# Minibinder against a DUF4259 domain protein from *Leptospira noguchii*

Target, the DUF4259 domain-containing protein: MGAWGYKALESDEGLDVICFLEREYSDTNEFNLSKVIESMKGELLGNDIDEIDFLYDNTVIALSELYFEFKDCGALNIEGLKHIKNFTVDQESLQWIHKRLQSIKNNEPGKDGIREIVDIWKESNLWKKRENHINELIEIIK
Starting design, an 82-residue minibinder: RRRRFRRYRAARRQFSGLFERLVAELAADPDREDEVLEEILEELDRYIRENVDDPDRDDLAEYMTPWARRRLRLNAAHLRRQ

The two are predicted to dock like this:
């Protein structure tokens, strides 16, 4: 995994999320969370959105980080996303994200009996920062 | 579905170890950011020529060159915040 920080956005997979959004949402000025999730199915999320996978877990954390930044700052501080002026959410999508973050925190296994993102993070000296970060996101995503 | 996106991720992962080595040089000497970028882009060009078939080379370069540039600038900014 190529990463330079503890946040999901501070990784190659985080750049995948950023680049996807810049490309697919260049002509709009708002994110709608349920539509963003739908647009990512089969690429950054599984066709079954409950499928556990390293890429899909990282995507959910990255979306949480973007929503938190927008709530906190009123804008996204990412060059190709500065044009986004509204980030609307729905209860079902927030609950889905919240449940997924809890699943990651609890190290709930995928089909192969492991959760790859947790295994990778536990091998890093940044594990405590990543754990604290996930907890913070869980408190914000209600 | 975006099959090109998944293929580019796989190629990027194969290149990633070299990128991490060159970025580590930047950590030791942050003033070399532009020089390190030139080295990364030269190595990316070499990687594509050596490992990718002709029909796909331009397409992969068009995708990976902006990625490499952007990742370096983000890594450099992150290093400066430490």
């Amino acid at each position: 995994m190529g990463a330079w920080g503890y946040k999901a956005l501070e990784s190659d997979e985080g750049l995948d999320v950023i680049c996807f959004l810049e490309r697919e949402y260049s002509d709009t000025n708002e994110f709608n969370l349920s539509k963003v999730i739908e647009s990512m199915k089969g690429e950054l999320l599984g066709n079954d959105i409950d499928e556990i996978d390293f890429l899909y877990d990282n995507t959910v954390i990255a979306l949480s980080e973007l929503y938190f930044e927008f709530k906190d700052c009123g804008a996204l501080n990412i060059e190709g996303l500065k044009h986004i002026k509204n980030f609307t959410v729905d209860q079902e999508s927030l609950q889905w994200i919240h449940k997924r973050l809890q699943s990651i925190k609890n190290n709930e296994p995928g089909k192969d009996g492991i959760r790859e993102i947790v295994d990778i993070w536990k091998e890093s000296n940044l594990w405590k920062k990543r754990e604290n970060h996930i907890n913070e996101l869980i408190e914000i995503i209600k | 579905r975006r099959r090109r996106f998944r293929r580019y991720r796989a190629a990027r992962r194969q290149f990633s170890g070299l990128f991490e080595r060159l970025v580590a040089e930047l950590a030791a000497d942050p003033d070399r950011e532009d020089e390190v970028l030139e080295e990364i882009l030269e190595e990316l060009d070499r990687y594509i020529r050596e490992n990718v078939d002709d029909p796909d080379r331009d397409d992969l370069a068009e995708y990976m060159t902006p990625w490499a540039r952007r990742r370096l600038r983000l890594n450099a900014a992150h290093l400066r915040r430490q």

The structures and the verdicts on binding here are all computed; they reflect how good an interface looks to a model, and no experiment stands behind them.

The site on the target combines a loop near the start of the chain (Gly2, Trp4, Gly5), a helix with an acidic face (Asp12, Glu13, Asp16, then Glu22 and Arg23), and the loop from Gly42 to Asn47. The binder meets it with helix 1 and helix 3. In the starting design, Phe5, Arg9 and Arg12 of helix 1 face the acidic helix, with Phe5 also reaching the 42–47 loop. On helix 3, Trp67, Arg70 and Arg71 meet the acidic helix, while Leu74, Asn75 and His78 gather around target Trp4.

Each trial makes one or more swaps in the best design so far and is compared with that design.

## 1. Trial 1: R1P/E20R/Y63I

Arg1, in the loop before helix 1, and Glu20, on helix 1, have no steady contact with the target. Tyr63, on helix 3, only grazes target Asp16. The swaps bring in a rigid proline, a reversed charge and a purely greasy side chain.

The trial is predicted to bind far worse, so the starting design remains the best design so far. The model finds no reliable docked arrangement, leaving no new contacts to read. The old contacts are too slight to explain so large a drop, and the three swaps can't be separated.

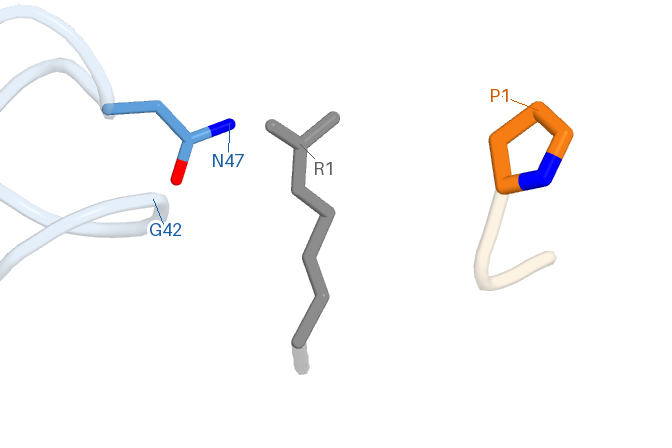
Close-up of R1P, with the variant laid onto the earlier design's pose: old side chain gray, new one orange, target residues Gly42 and Asn47 blue. Dashes in these pictures mark polar contacts in a single prediction; the description keeps to bonds found in a majority of the models.

## 2. Trial 2: R1Y/R6Q/R12M

Arg1 again touches nothing steadily, and Arg6 makes only a passing contact with target Tyr56. Arg12, in the middle of helix 1, lies against target Asp12 and forms a salt bridge with target Asp16. Methionine keeps much of its length but none of its charge.

Computed binding goes down by a large margin, and the swaps are dropped. No trustworthy pose emerges. Losing the positive charge at position 12, opposite two acids, is a likely contributor, though the other swaps may matter too.

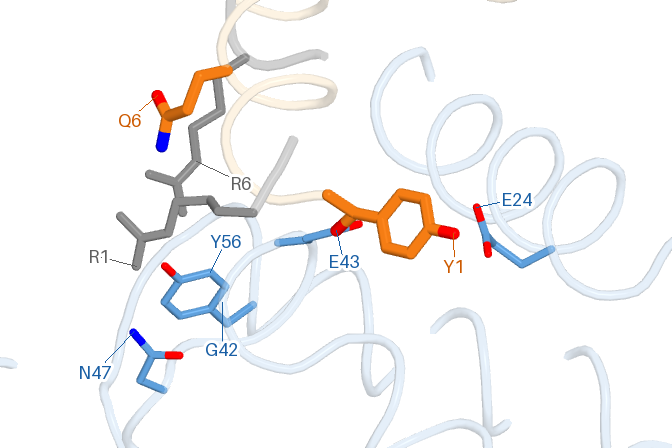
Close-up of R1Y and R6Q near target residues Gly42, Glu43 and Tyr56.

## 3. Trial 3: F5N/R71Y

Phe5 lies against target Asp16, Glu43 and Leu44. Arg71, on helix 3, covers target Gly2 and Trp4 and forms a salt bridge with target Asp12. The swaps put a small polar side chain at 5 and an uncharged aromatic one at 71.

Predicted binding is far weaker, and the best design so far is unchanged. The binder no longer docks with any confidence. The pair probably costs both greasy contact at 5 and charge pairing at 71, in shares that can't be told apart.

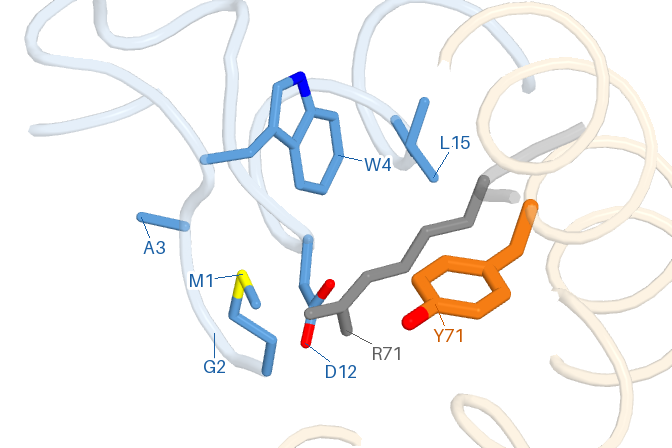
Close-up of R71Y with target residues Trp4, Asp12 and Leu15.

## 4. Trial 4: F5R/H78R

Position 5 now receives a long, charged side chain in place of Phe5. Near the end of helix 3, His78 packs against target Trp4 and hydrogen-bonds to its backbone; it too becomes arginine.

The result is predicted to bind far worse, and neither swap is kept. The interface is not modelled reliably. Arginine could in principle pair with nearby acids, so a plausible reading is that it doesn't replace the greasy contact Phe5 makes with target Leu44.

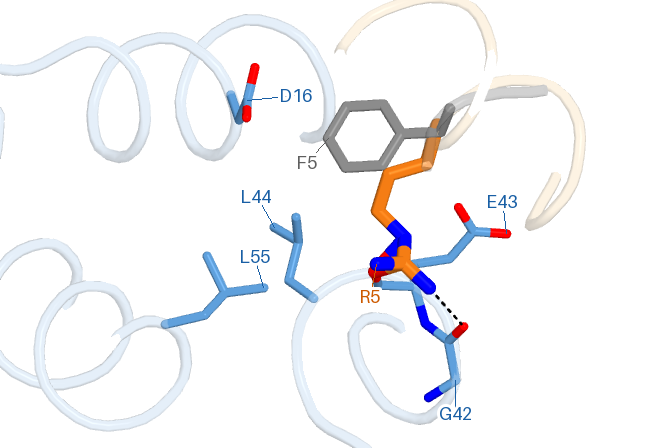
Close-up of F5R with target residues Asp16, Glu43 and Leu44.

## 5. Trial 5: R2A/R9M/R71E

All three swaps remove an arginine. Arg2 rests on target Glu43. Arg9 forms salt bridges with target Glu13 and Asp16 and touches Leu55. Arg71 pairs with target Asp12, and here its charge is reversed.

Computed binding drops steeply, so the starting design still leads. Again no dependable pose appears. The likely reason is charge: three positive groups leave an acidic surface, and a glutamate arrives where it would face target Asp12.

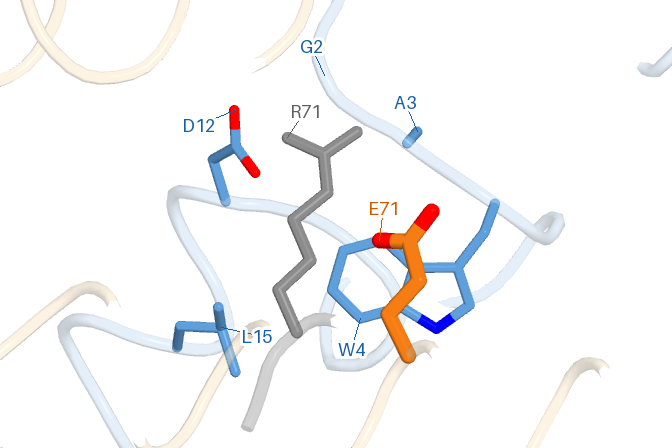
Close-up of R71E with target residues Trp4, Asp12 and Leu15.

## 6. Trial 6: R1Q/P66L

Neither old residue has a steady contact: Arg1 sits in the opening loop and Pro66 within helix 3. Glutamine is polar and uncharged; leucine suits a helix better than proline does.

This design is predicted to bind far better and becomes the best design so far. The binder shifts on the target. Gln1 grazes target Gly42 and Asn47, and Leu66 grazes Arg23. Elsewhere, Arg4 gains a salt bridge with target Glu43 and Arg6 one with Asp53, while Arg9 leaves Leu55. Relieving a proline inside a helix may help, but the swaps came together.

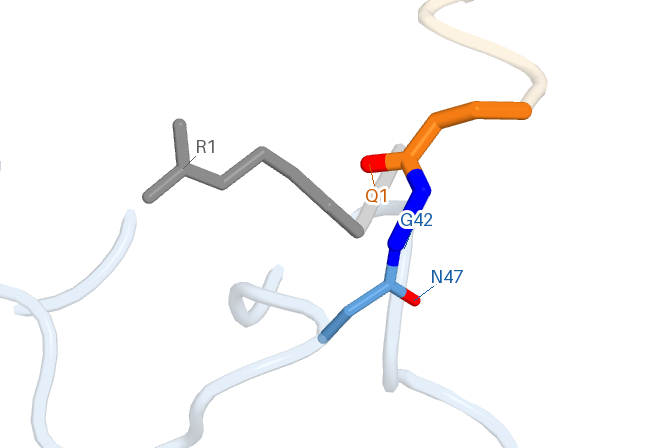
Close-up of R1Q, with the old binder laid onto the new pose, near target residues Gly42 and Asn47.

## 7. Trial 7: D56Y/N75Q/H78F

Asp56 lies in the loop before helix 3 and touches nothing on the target. Since the shift, Asn75 and His78 have no steady contact either. The swaps offer two aromatic rings and a slightly longer amide.

Predicted binding is about the same, and the best design so far stays in place. None of the new side chains finds a steady contact, which fits the flat result.

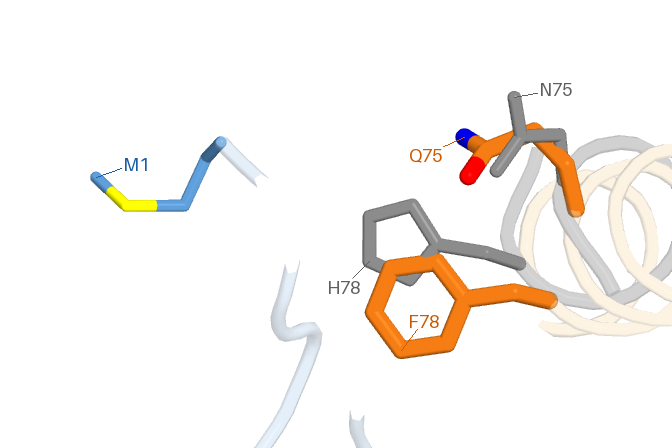
Close-up of N75Q and H78F with target residue Met1.

## 8. Trial 8: R4K/R71I

Arg4 forms a salt bridge with target Glu43, although it also sits near the like-charged target Arg23. Arg71 packs on target Trp4 and Leu15 and pairs with Asp12. Lysine keeps the charge at 4; isoleucine removes it at 71.

The trial is predicted to bind far worse and is set aside. The model can't place the binder confidently. Loss of the charge facing target Asp12 is the more obvious suspect, but R4K isn't cleared.

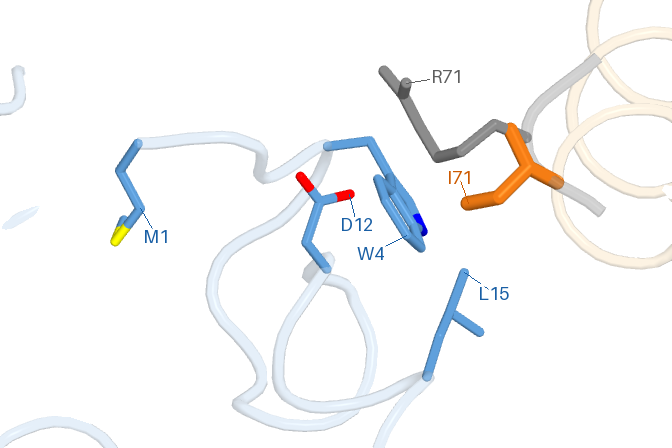
Close-up of R71I with target residues Trp4, Asp12 and Leu15.

## 9. Trial 9: R12N/E20G/L74V

Arg12 now forms salt bridges with target Asp12, Glu13 and Asp16. Glu20 packs against target Met1, and Leu74 against Trp4. All three swaps shorten the side chain, and the glycine also tends to loosen a helix.

Predicted binding is much weaker, and the earlier design is retained. No confident docking survives. Asparagine is too short and lacks the charge to replace Arg12's salt bridges, which probably accounts for part of the loss.

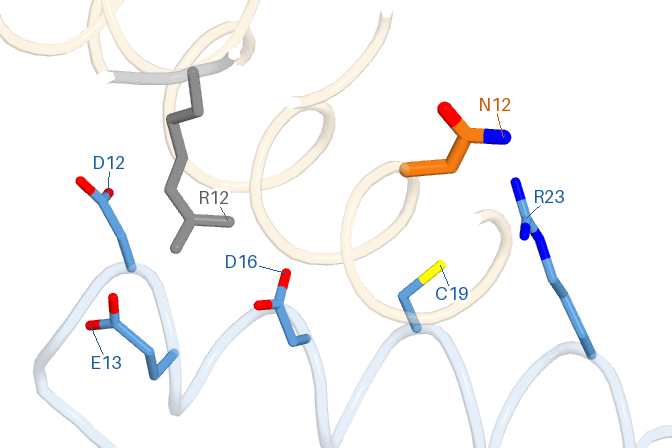
Close-up of R12N, with the variant laid onto the earlier design's pose, near target residues Asp12, Glu13 and Asp16.

## 10. Trial 10: R3E/R12K/L74F

Arg3 has no steady contact. Arg12 keeps its positive charge as lysine, and Leu74, beside target Trp4, becomes a larger aromatic.

Computed binding goes down sharply, and nothing is carried forward. This time the contacts can be read. Lys12 keeps only the salt bridge with target Asp16, whereas Phe74 holds Trp4 and adds Leu15. Arg9 also loses a salt bridge with target Glu116. Lysine's single charged amine perhaps serves this cluster of acids less well than arginine's broader group.

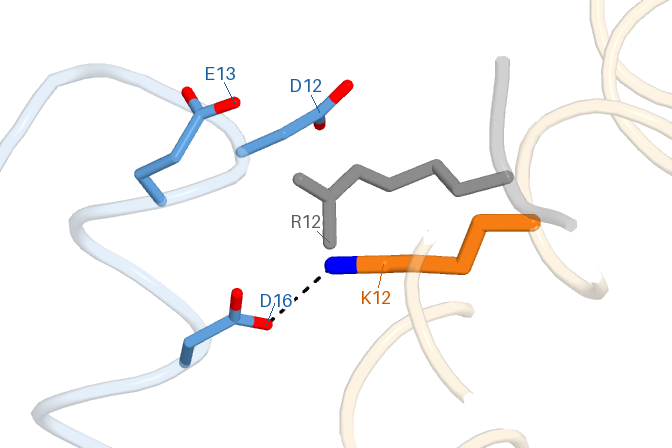
Close-up of R12K with target residues Asp12, Glu13 and Asp16.

## 11. Trial 11: F5W/N75Q/H78F

Phe5 packs on target Asp16, Phe20, Glu43 and Leu44, and tryptophan enlarges that aromatic surface. N75Q and H78F return, at positions that still lack steady contacts.

This combination is predicted to bind better and is the new best design so far. Trp5 keeps Asp16, Phe20 and Leu44 and adds target Cys19. The pose shifts, Phe78 now packs on target Trp4, and Gln75 grazes it. Arg9 regains Leu55, though Arg4 and Arg6 lose their salt bridges. The extra aromatic surface is a reasonable explanation, shared between positions 5 and 78.

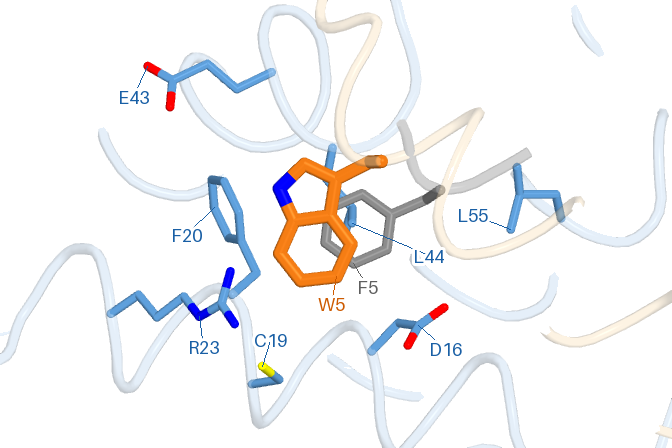
Close-up of F5W with target residues Asp16, Cys19, Phe20 and Leu44.

## 12. Trial 12: R9F/W67Y

Arg9 hydrogen-bonds to the backbone of target Leu44 and packs on Leu55. Trp67, on helix 3, packs on target Asp12 and hydrogen-bonds to it. Both swaps bring in aromatics, one in place of a charge.

The pair is predicted to bind worse, so the previous design stands. Phe9 packs on target Asp16, Phe20 and Leu44, and Tyr67 still hydrogen-bonds to Asp12. However, Trp5 moves off Asp16 and Leu44. Phe9 may be crowding it there, since both are bulky and share the same patch.

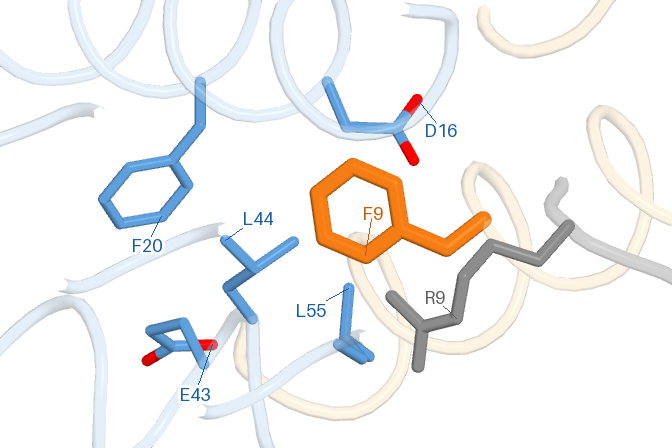
Close-up of R9F with target residues Asp16, Phe20, Leu44 and Leu55.

## 13. Trial 13: W5R/A27E/L74K

Trp5 packs on target Asp16, Cys19, Phe20 and Leu44. Ala27, late in helix 1, touches nothing, and Leu74 packs on target Trp4 and Leu15. Each swap introduces a charge.

Predicted binding is far weaker, and the best design so far keeps its place. The docked arrangement is lost. Charged side chains at 5 and 74 probably make poor substitutes for greasy contacts, although A27E could also contribute.

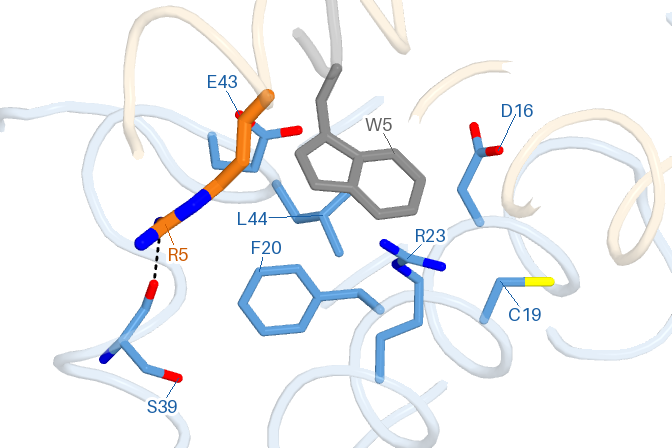
Close-up of W5R with target residues Asp16, Cys19, Phe20 and Leu44.

## 14. Trial 14: Q1S/D58A/L74S

Gln1 has no steady contact in the current pose, nor does Asp58, at the start of helix 3. Leu74 still packs on target Trp4 and Leu15. The swaps give two small polar residues and one small neutral one.

Computed binding goes up, and this becomes the best design so far. Ser74 stays against target Trp4 and adds a hydrogen bond to it. The backbone of Ser1 hydrogen-bonds to target Glu43, and Arg4 regains its salt bridge there. Ala58 remains free of contact. These polar gains may outweigh the lost Leu15 contact, but no single swap can claim the result.

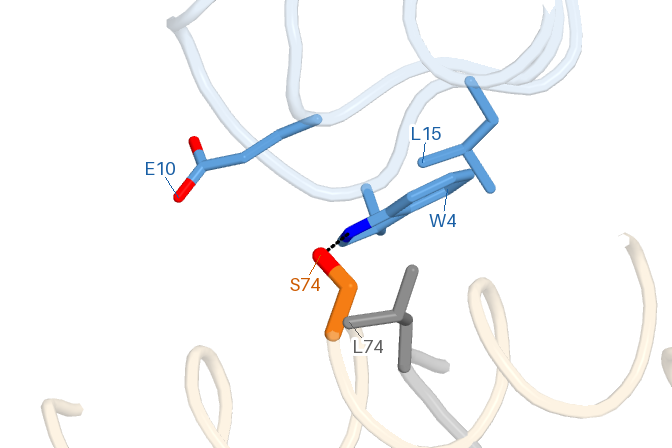
Close-up of L74S with target residues Trp4 and Leu15.

## 15. Trial 15: S74M/F78Q

Both positions meet target Trp4: Ser74 by packing and a hydrogen bond, Phe78 by packing that also covers Gly5. Methionine is longer and greasier; glutamine exchanges a ring for an amide.

The trial is predicted to bind far worse and is not kept. Met74 still packs on Trp4 but loses the hydrogen bond. Gln78 hydrogen-bonds to Trp4's backbone but gives up the packing. Arg2 also leaves target Gly42 and Glu43. Loss of aromatic contact at 78 is a likely factor.

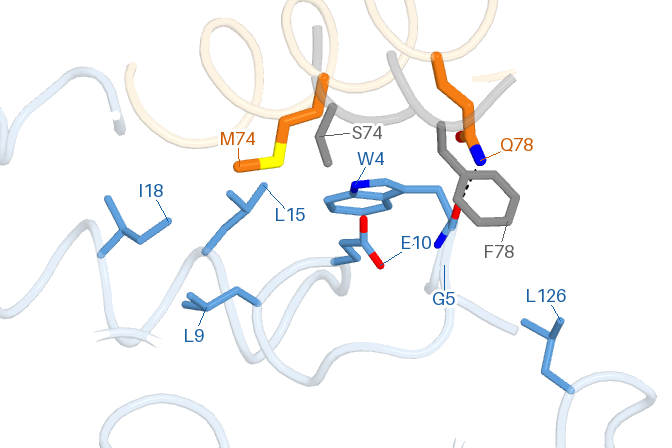
Close-up of S74M and F78Q with target residues Trp4, Gly5 and Leu15.

## 16. Trial 16: R3E/A28D/E62D

Arg3 and Ala28 have no steady contact, and Glu62 only grazes target Arg23. The first two swaps add negative charge; the third shortens an acid.

Predicted binding is much weaker, leaving the best design so far as it was. Glu3 and Asp28 touch nothing, and Asp62 loses its light contact. Arg71 also loses its packing and salt bridge with target Asp12. Extra negative charge may suit this acidic site poorly, but the direct contacts don't explain the size of the fall.

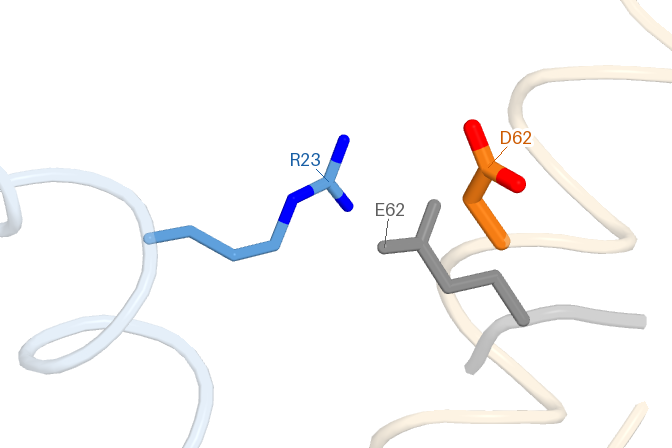
Close-up of E62D with target residue Arg23.

## 17. Trial 17: R4G/R70F/F78L

Arg4 pairs with target Glu43. Arg70, on helix 3, packs on target Leu15 and Ile18, forms a salt bridge with Glu22 and hydrogen-bonds to the backbone of Glu79. Phe78 packs on Trp4 and Gly5. The swaps remove two charges and one ring.

The design is predicted to bind far worse, and the swaps are rejected. No reliable pose remains. Giving up two salt bridges at once is the likeliest cause, with F78L an unresolved third factor.

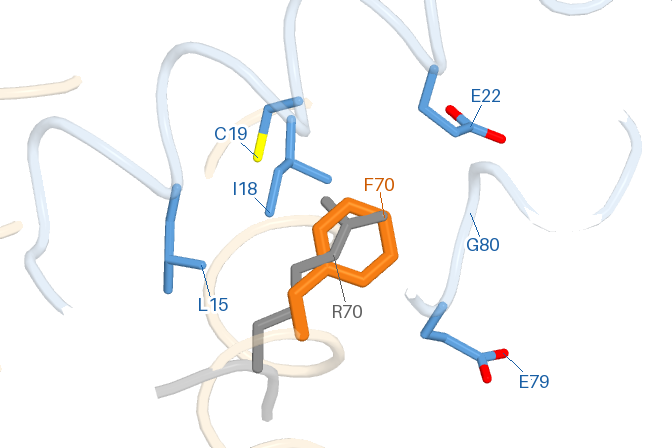
Close-up of R70F with target residues Leu15, Ile18, Glu22 and Glu79.

## What this target wants from a binder

The best design overall is the one from trial 14, predicted to bind far better than the start: SRRRWRRYRAARRQFSGLFERLVAELAADPDREDEVLEEILEELDRYIRENVDDPDRADLAEYMTLWARRRLRSQAAFLRRQ

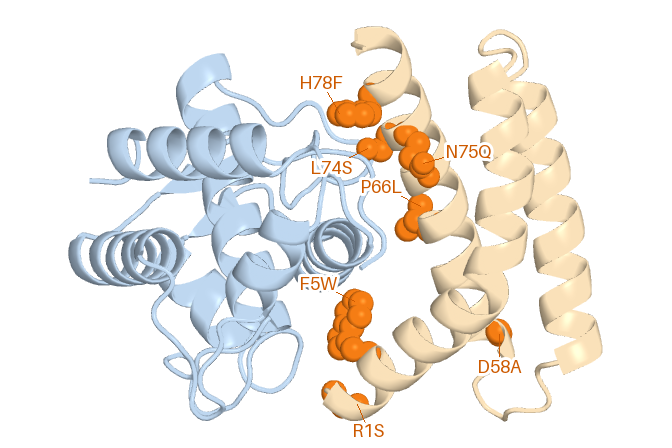
The whole final complex, with the target pale blue, the binder pale orange and the side chains that differ from the start as orange spheres.

The predictions favor arginines facing the target's acids: Arg12 toward Asp12, Glu13 and Asp16, Arg71 toward Asp12, Arg70 toward Glu22, and Arg4 toward Glu43. Every trial that replaces one of these falls far behind, even with lysine at 4 or 12, but always alongside other swaps.

Position 5 favors a large aromatic. Tryptophan appears in a better design, while asparagine and arginine appear only in much worse ones. Position 78 seems to favor phenylalanine against target Trp4, once the pose lets it reach; arginine, glutamine and leucine all sit in failing combinations. At 74, serine is in the best design, whereas valine, phenylalanine, lysine and methionine accompany large losses. Arg9 and Trp67 are also best left alone on present evidence.

What to avoid is removing positive charge from the interface, adding negative charge to the binder, or putting charge where an aromatic packs. Residues without contacts deserve care too, because swaps there accompany both large gains and large losses. Since nearly every trial combines swaps, these are leanings to test one at a time.